# Nanobody design against a Mycoplasmatota cytotoxin

The target is a cytotoxin from Mycoplasmatota, possibly a single domain of it.

Target sequence: MRYEILFSSRFKKSFTKLQDAEKKIFYEKLSLFIENHKHPSLRSKKIKGSKILFESSINMSIRIIWTYHDENLIIKLDIGHHDILKRL

Starting nanobody: QVQLQESGGGLVQTGGSLRLSCKASGRTSSIRTMAWSRQAPGKQREFVASIIPGISFTYYSGSVKGRFTVSRDNAKETVYLQMNDLKPEDSAVYYCAADIEDRVFVPGGKYKYWGRGTQVTVSS

The site on the target spans a strand (E4 to F7), nearby M1, and a helical face that includes K12, F15, F26, Y27, L30, I34 and E35. Numbering is sequential along each chain, not an antibody scheme.

All structures and effects here come from computation and interface scores, with nothing measured by experiment. Each mutant is made from, and compared with, the working design, which is the best so far. Residues belong to the nanobody unless marked as the target's.

## CDR2 and the helical face

Problem: How does F57->I in CDR2, with R103->Q in CDR3, affect the starting design?

Solution: The mutant is far inferior by the score and has no reliable pose. F57 lies against target Y27, L30 and I34, a patch that isoleucine may cover less well than a ring. Glutamine cannot keep R103's salt bridge to target E4. Either change could be responsible.

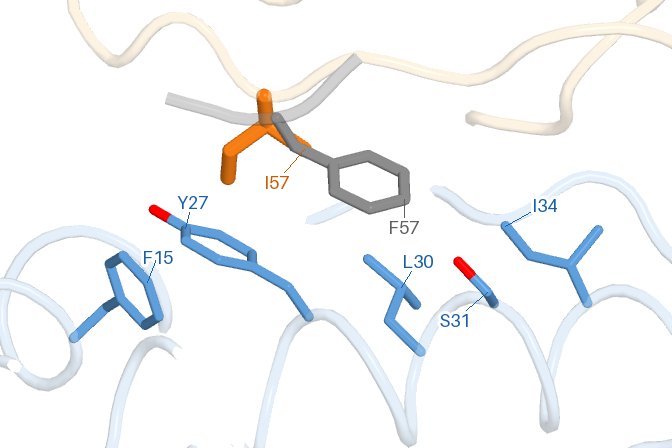
F57->I is laid onto the earlier pose beside target Y27, L30 and I34, with the old side chain gray, the new one orange and the target's residues blue. Dashes in these pictures mark polar contacts in a single prediction; the discussion ignores those that don't recur across predictions.

Problem: What follows from Y59->G in CDR2 and D102->T in CDR3?

Solution: Computed binding goes down sharply, and the complex cannot be placed with confidence. Glycine removes a side chain that hydrogen-bonds to target R2 and E35 and touches target I34. Threonine lacks the charge for D102's salt bridge to target K12. The two effects are not separated.

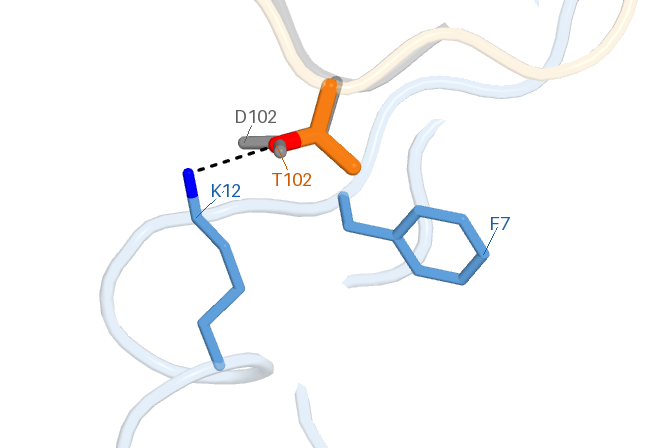
D102->T is shown with target F7 and K12.

Problem: Suppose I52->E and Y59->K in CDR2 accompany F105->Y in CDR3. What happens?

Solution: This is a much poorer predicted binder, of uncertain pose. I52 rests on target F7 and Y59 on target I34, so charges may be unwelcome at these nonpolar contacts. F105 only grazes the target to begin with.

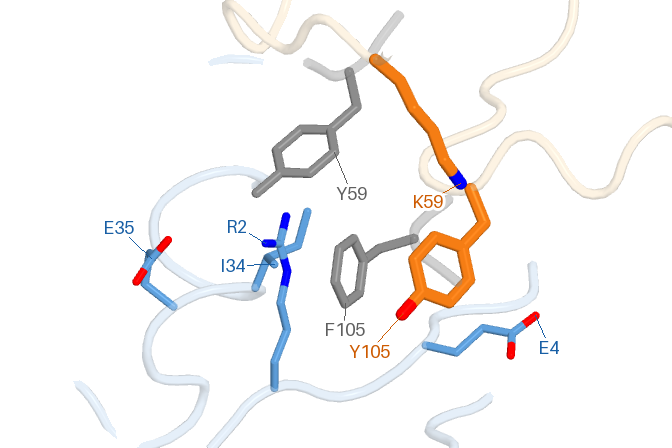
F105->Y and Y59->K are shown with target R2, E4, I34 and E35.

Problem: How do I55->A and F57->E fare together in CDR2?

Solution: They are far inferior by the score, leaving no trustworthy pose. Alanine probably cannot replace I55 against target F7 and F15, while glutamate brings a charge to the hydrophobic patch under F57.

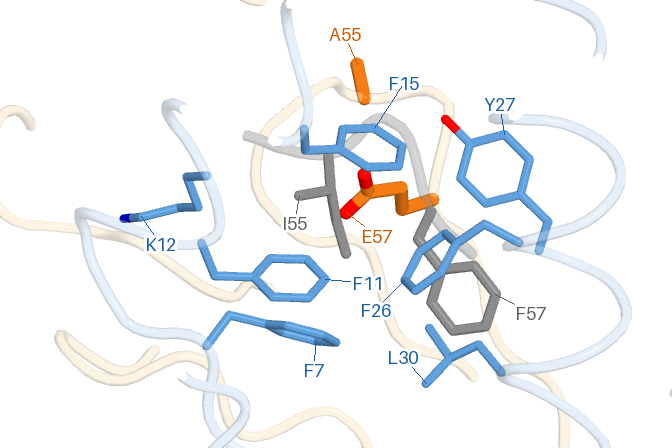
I55->A and F57->E are laid onto the earlier pose near target F7, F15, Y27 and L30.

Problem: What about I55->T, paired with E101->D in CDR3?

Solution: Computed binding goes down. T55 touches target Y27 but loses the backbone hydrogen bond to it and the packing on target F7 and F15. The shorter D101 hardly reaches target L6. Although F105 gains target I34, I52's packing and D102's backbone bond with target F7 both disappear, suggesting a looser fit.

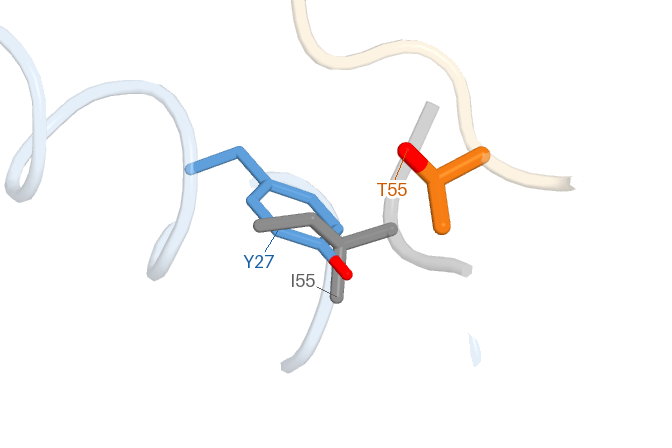
I55->T is shown with target Y27, the old binder laid onto the new pose.

## CDR3 and the strand

Problem: What does D102->V do alone?

Solution: It makes a much poorer predicted binder with no dependable pose. D102 pairs its backbone with target F7 and its carboxylate with target K12. Valine offers that lysine no polar partner, which probably explains the loss.

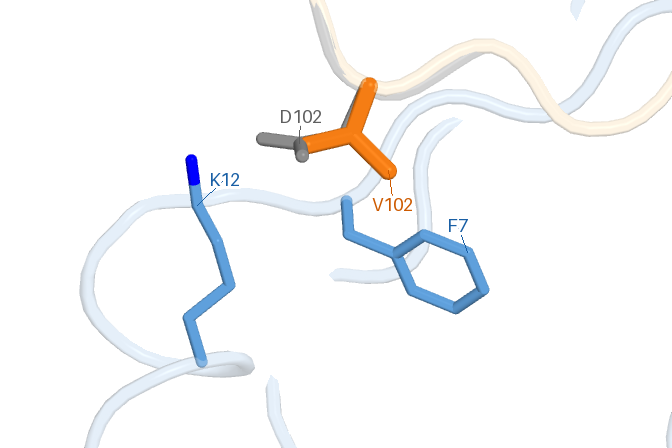
D102->V is shown with target F7 and K12.

Problem: Do R103->K and V104->L change the picture?

Solution: The mutant is about level by the score, so the working design stays. K103 trades the salt bridge to target E4 for packing on target L6, which suggests that bridge is dispensable. L104 keeps the backbone bond to target I5 and the contacts with target F7 and I34, while its packing moves from target I5 to L30.

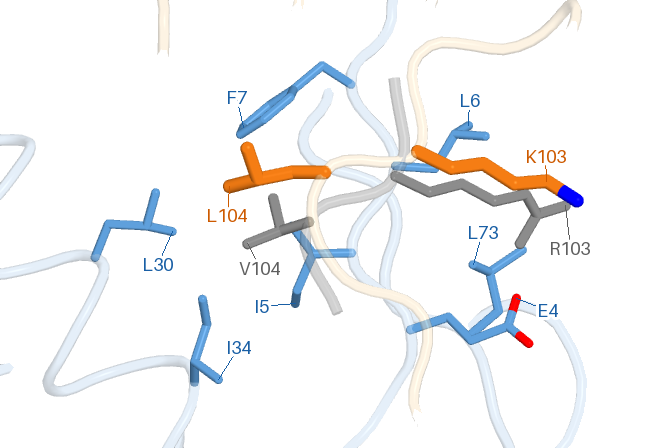
V104->L and R103->K are shown with target E4, I5, L6, F7, L30 and I34.

Problem: What results from T33->S in CDR1 with R103->E?

Solution: Computed binding falls. Residue 33 has no lasting contact in either form. E103 pairs with target K12 instead of target E4, and the pose shifts: E101 leaves target L6 and D102 leaves target F7. The new salt bridge may come at the expense of strand pairing.

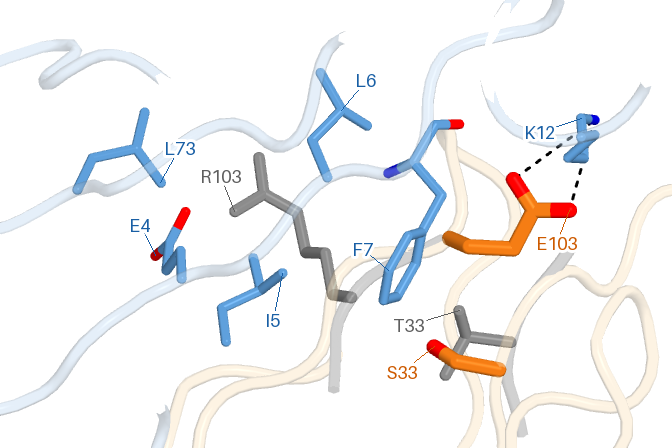
R103->E and T33->S are shown with target E4, L6, F7 and K12.

Problem: How does the design respond to D102->E and V106->I?

Solution: Computed binding is essentially unchanged, and neither substitution is kept. E102 retains the salt bridge to target K12, though both it and I52 lose contact with target F7. Residue 106 just brushes target E4 either way.

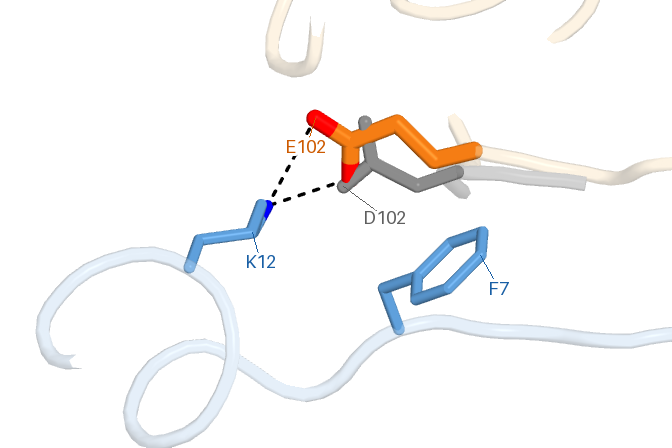
D102->E is shown with target F7 and K12.

## Across the binding loops

Problem: What is the effect of F57->V with F105->L?

Solution: The pair is far inferior by the score, and its placement is unresolved. Since F105 has little contact to lose, the likelier cause is that valine is too small to span target Y27, L30 and I34.

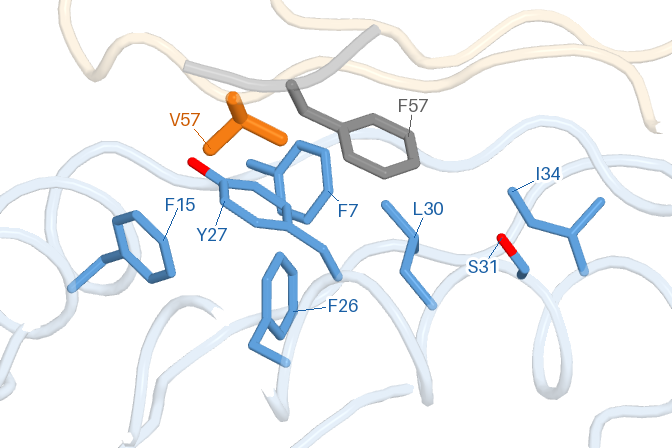
F57->V is shown with target Y27, L30 and I34.

Problem: How does S56->I in CDR2 combine with R103->Q?

Solution: Computed binding drops steeply, with no convincing pose. S56 bonds to target Y27 through its backbone, which a branched side chain might disturb. Q103 again removes the charge facing target E4, so the cause remains open.

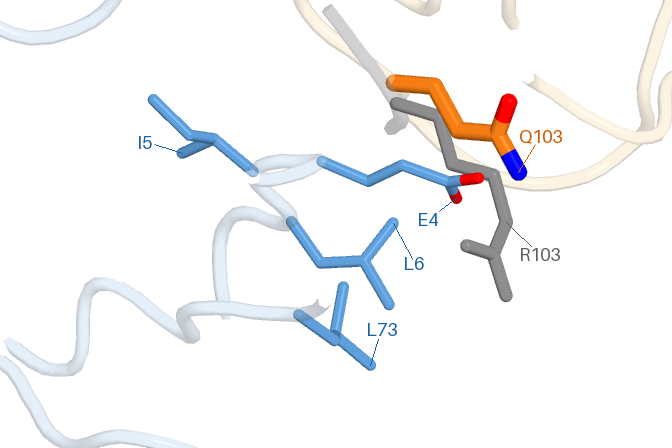
R103->Q is shown with target E4, I5, L6 and L73.

Problem: What comes of G54->A in CDR2 and G108->A in CDR3?

Solution: The mutant is a better predicted binder and becomes the working design. Neither glycine holds a steady contact; A54 now grazes target K12, and A108 stays clear. The contacts explain little, though alanine may make the loops less flexible.

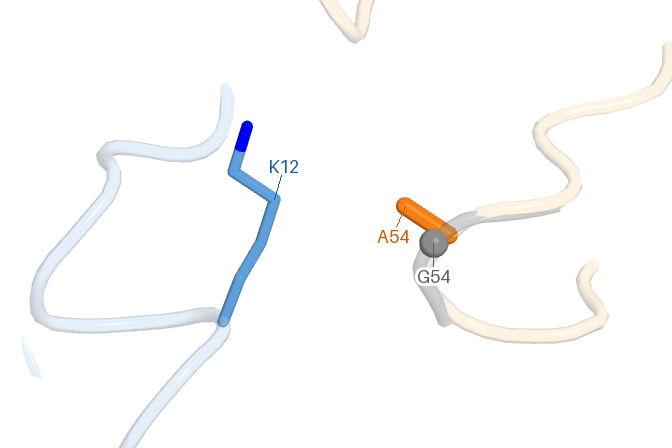
G54->A is shown with target K12.

Problem: What if R32->W in CDR1 joins D102->Y and R103->N?

Solution: The result is far inferior by the score and lacks a reliable pose. Tryptophan removes a positive charge near target K12, but the salt bridge from 102 to that lysine is also forfeited, as is R103's charge. Bulky tyrosine may crowd the strand pairing.

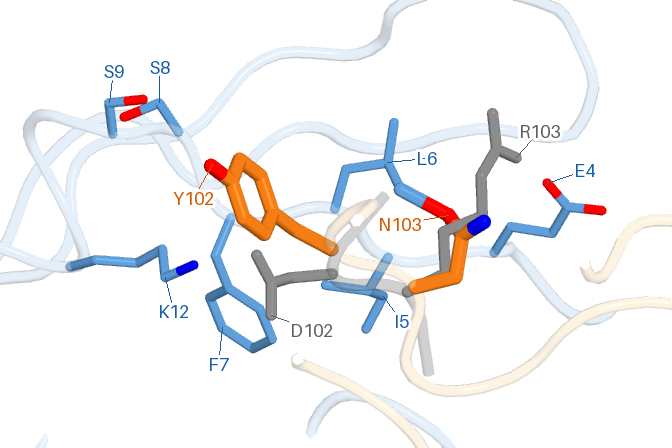
D102->Y and R103->N are shown with target E4, L6, F7 and K12.

Problem: How do I55->Q, Y59->R and D102->Q perform?

Solution: They give a much poorer predicted binder whose position is uncertain. A polar group replaces I55 against target F7 and F15, a charge replaces Y59 (now on target S31 and I34), and the acid facing target K12 is neutralized. Any of these could contribute.

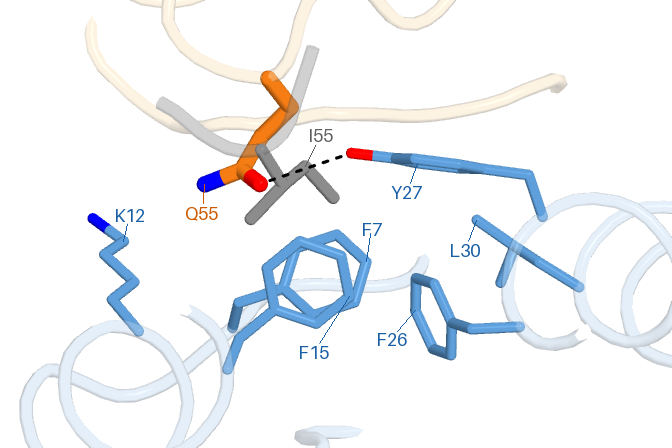
I55->Q is shown with target F7, F15, F26 and Y27.

## CDR3 and the target's N-terminal end

Problem: What happens when D102->T is paired with F105->S?

Solution: Computed binding goes up, and both substitutions are carried forward. T102 keeps the backbone bond and packing with target F7 and hydrogen-bonds to target K12, which valine could not do. S105 touches and hydrogen-bonds to target E4, where phenylalanine made only glancing contact. A54, R103 and K110 gain packing on target K12, L6 and E4 respectively, while I52 leaves target F7. In hindsight, Y59->G is the likelier culprit in the earlier T102 mutant.

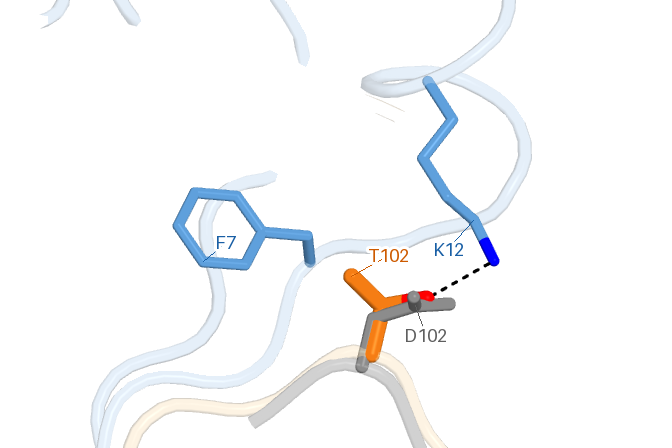
D102->T is shown with target F7 and K12.

Problem: How do V106->E, P107->N and K110->R in CDR3 fare?

Solution: This trio is superior by the score and enters the working design. Residue 106 moves from target R2 to M1, N107 remains marginal, and R110 preserves the packing and salt bridge with target E4. Y59 loses target S31 and E35. These contacts single out no cause for the gain.

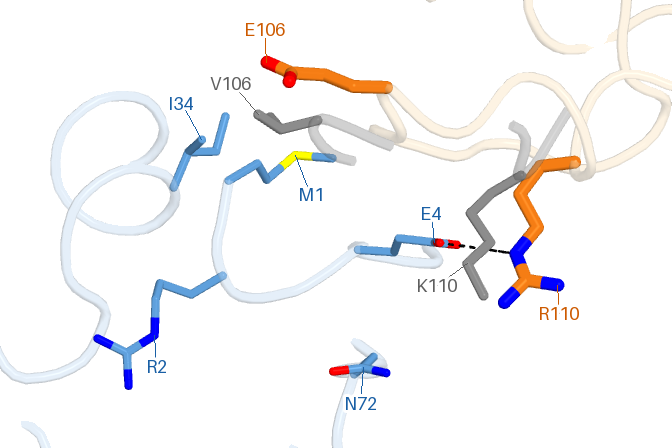
K110->R and V106->E are shown with target M1, R2 and E4.

Problem: What do T102->E, S105->F and R110->K do together?

Solution: Computed binding goes far down. E102 forms a salt bridge with target K12 but loses the backbone bond to target F7. F105 and K110 both give up their bonds to target E4, and A54, I55 and E106 lose target K12, F26 and M1 respectively. Because E102 was tolerated earlier, releasing target E4 may matter more.

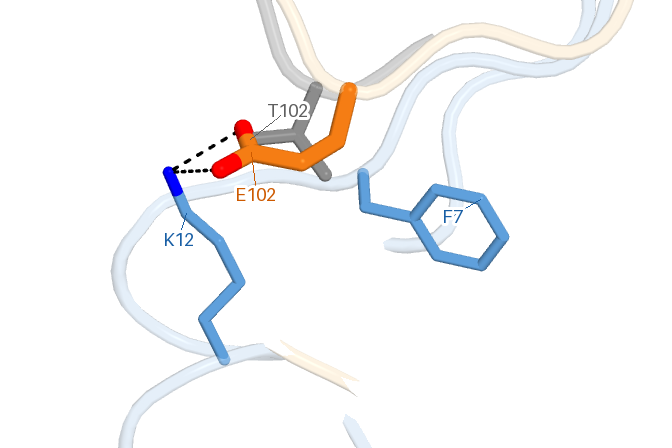
T102->E is shown with target F7 and K12.

## CDR2 and its surroundings

Problem: What does P53->F in CDR2 do alone?

Solution: It yields a better predicted binder and is kept. Neither residue contacts the target steadily, and R103 even loses its packing on target L6. The contacts do not account for the gain, which might reflect loop shape.

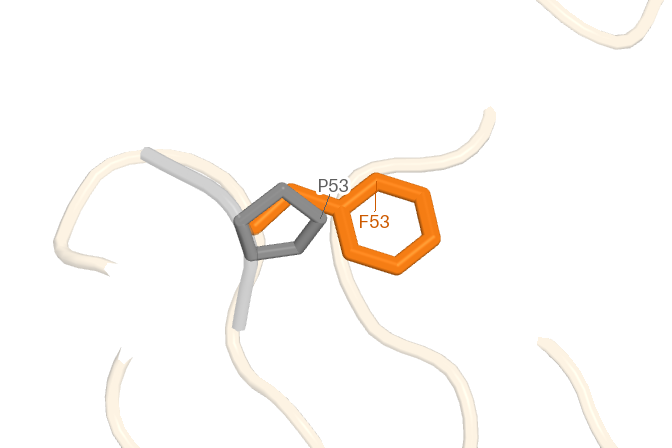
P53->F is shown with no target residue close enough to draw.

Problem: What is the outcome of I55->V with S105->V?

Solution: The mutant is far inferior by the score. V55 keeps target F7, F15 and Y27 but no longer reaches target F26, and V105 has no hydroxyl for target E4. R103 regains its salt bridge to target E4, yet Y59 and E106 leave target M1, and T102 stops packing on target K12. Both substitutions plausibly contribute.

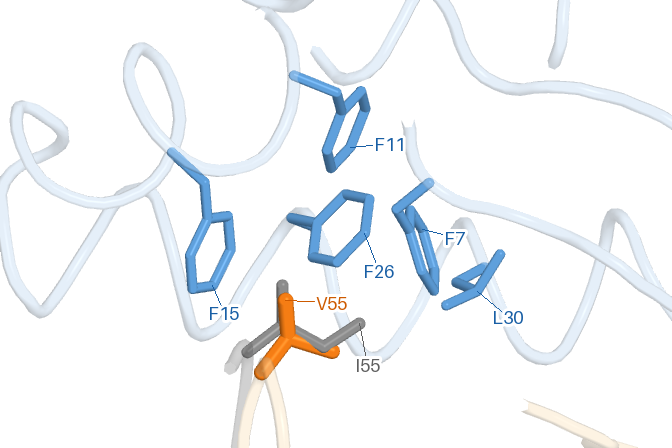
I55->V is shown with target F7, F15 and F26.

## What the target wants

The best design carries P53->F, G54->A, D102->T, F105->S, V106->E, P107->N, G108->A and K110->R. It is a far better predicted binder than the start, with a confidently modelled interface.

Final nanobody: QVQLQESGGGLVQTGGSLRLSCKASGRTSSIRTMAWSRQAPGKQREFVASIIFAISFTYYSGSVKGRFTVSRDNAKETVYLQMNDLKPEDSAVYYCAADIETRVSENAGRYKYWGRGTQVTVSS

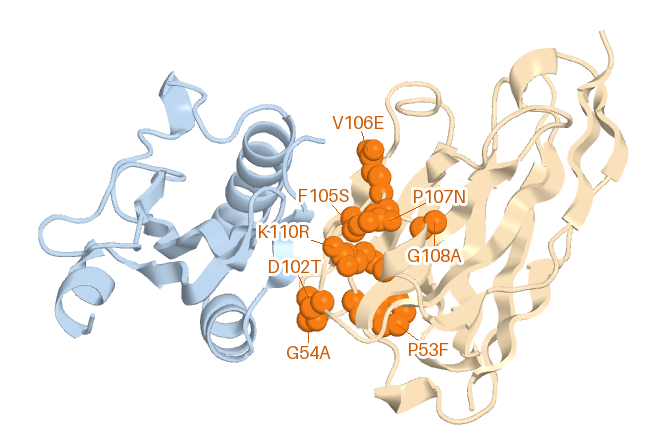
The whole final complex is shown, target pale blue and binder pale orange, with side chains that differ from the start as orange spheres.

On the helical face, the predictions favor large hydrophobic side chains: I55 against target F7, F15 and F26, F57 across target Y27, L30 and I34, and Y59 on target M1 and I34. Every mutant that shrinks these residues or makes them more polar is inferior by the score, though none changes one alone.

Along the strand, they favor backbone pairing of 102 with target F7 and of 104 with target I5. Position 102 suits a compact polar partner for target K12, such as threonine or aspartate, and 104 a hydrophobic residue. Target E4 is well served by a hydroxyl at 105 and a positive charge at 110, while E101 and E106 add packing on target L6 and M1.

The predictions argue against valine at 102, an acid at 103, and giving up the bonds to target E4 from 105 and 110. They also favor F53, a reminder that a residue can matter without steadily touching the target.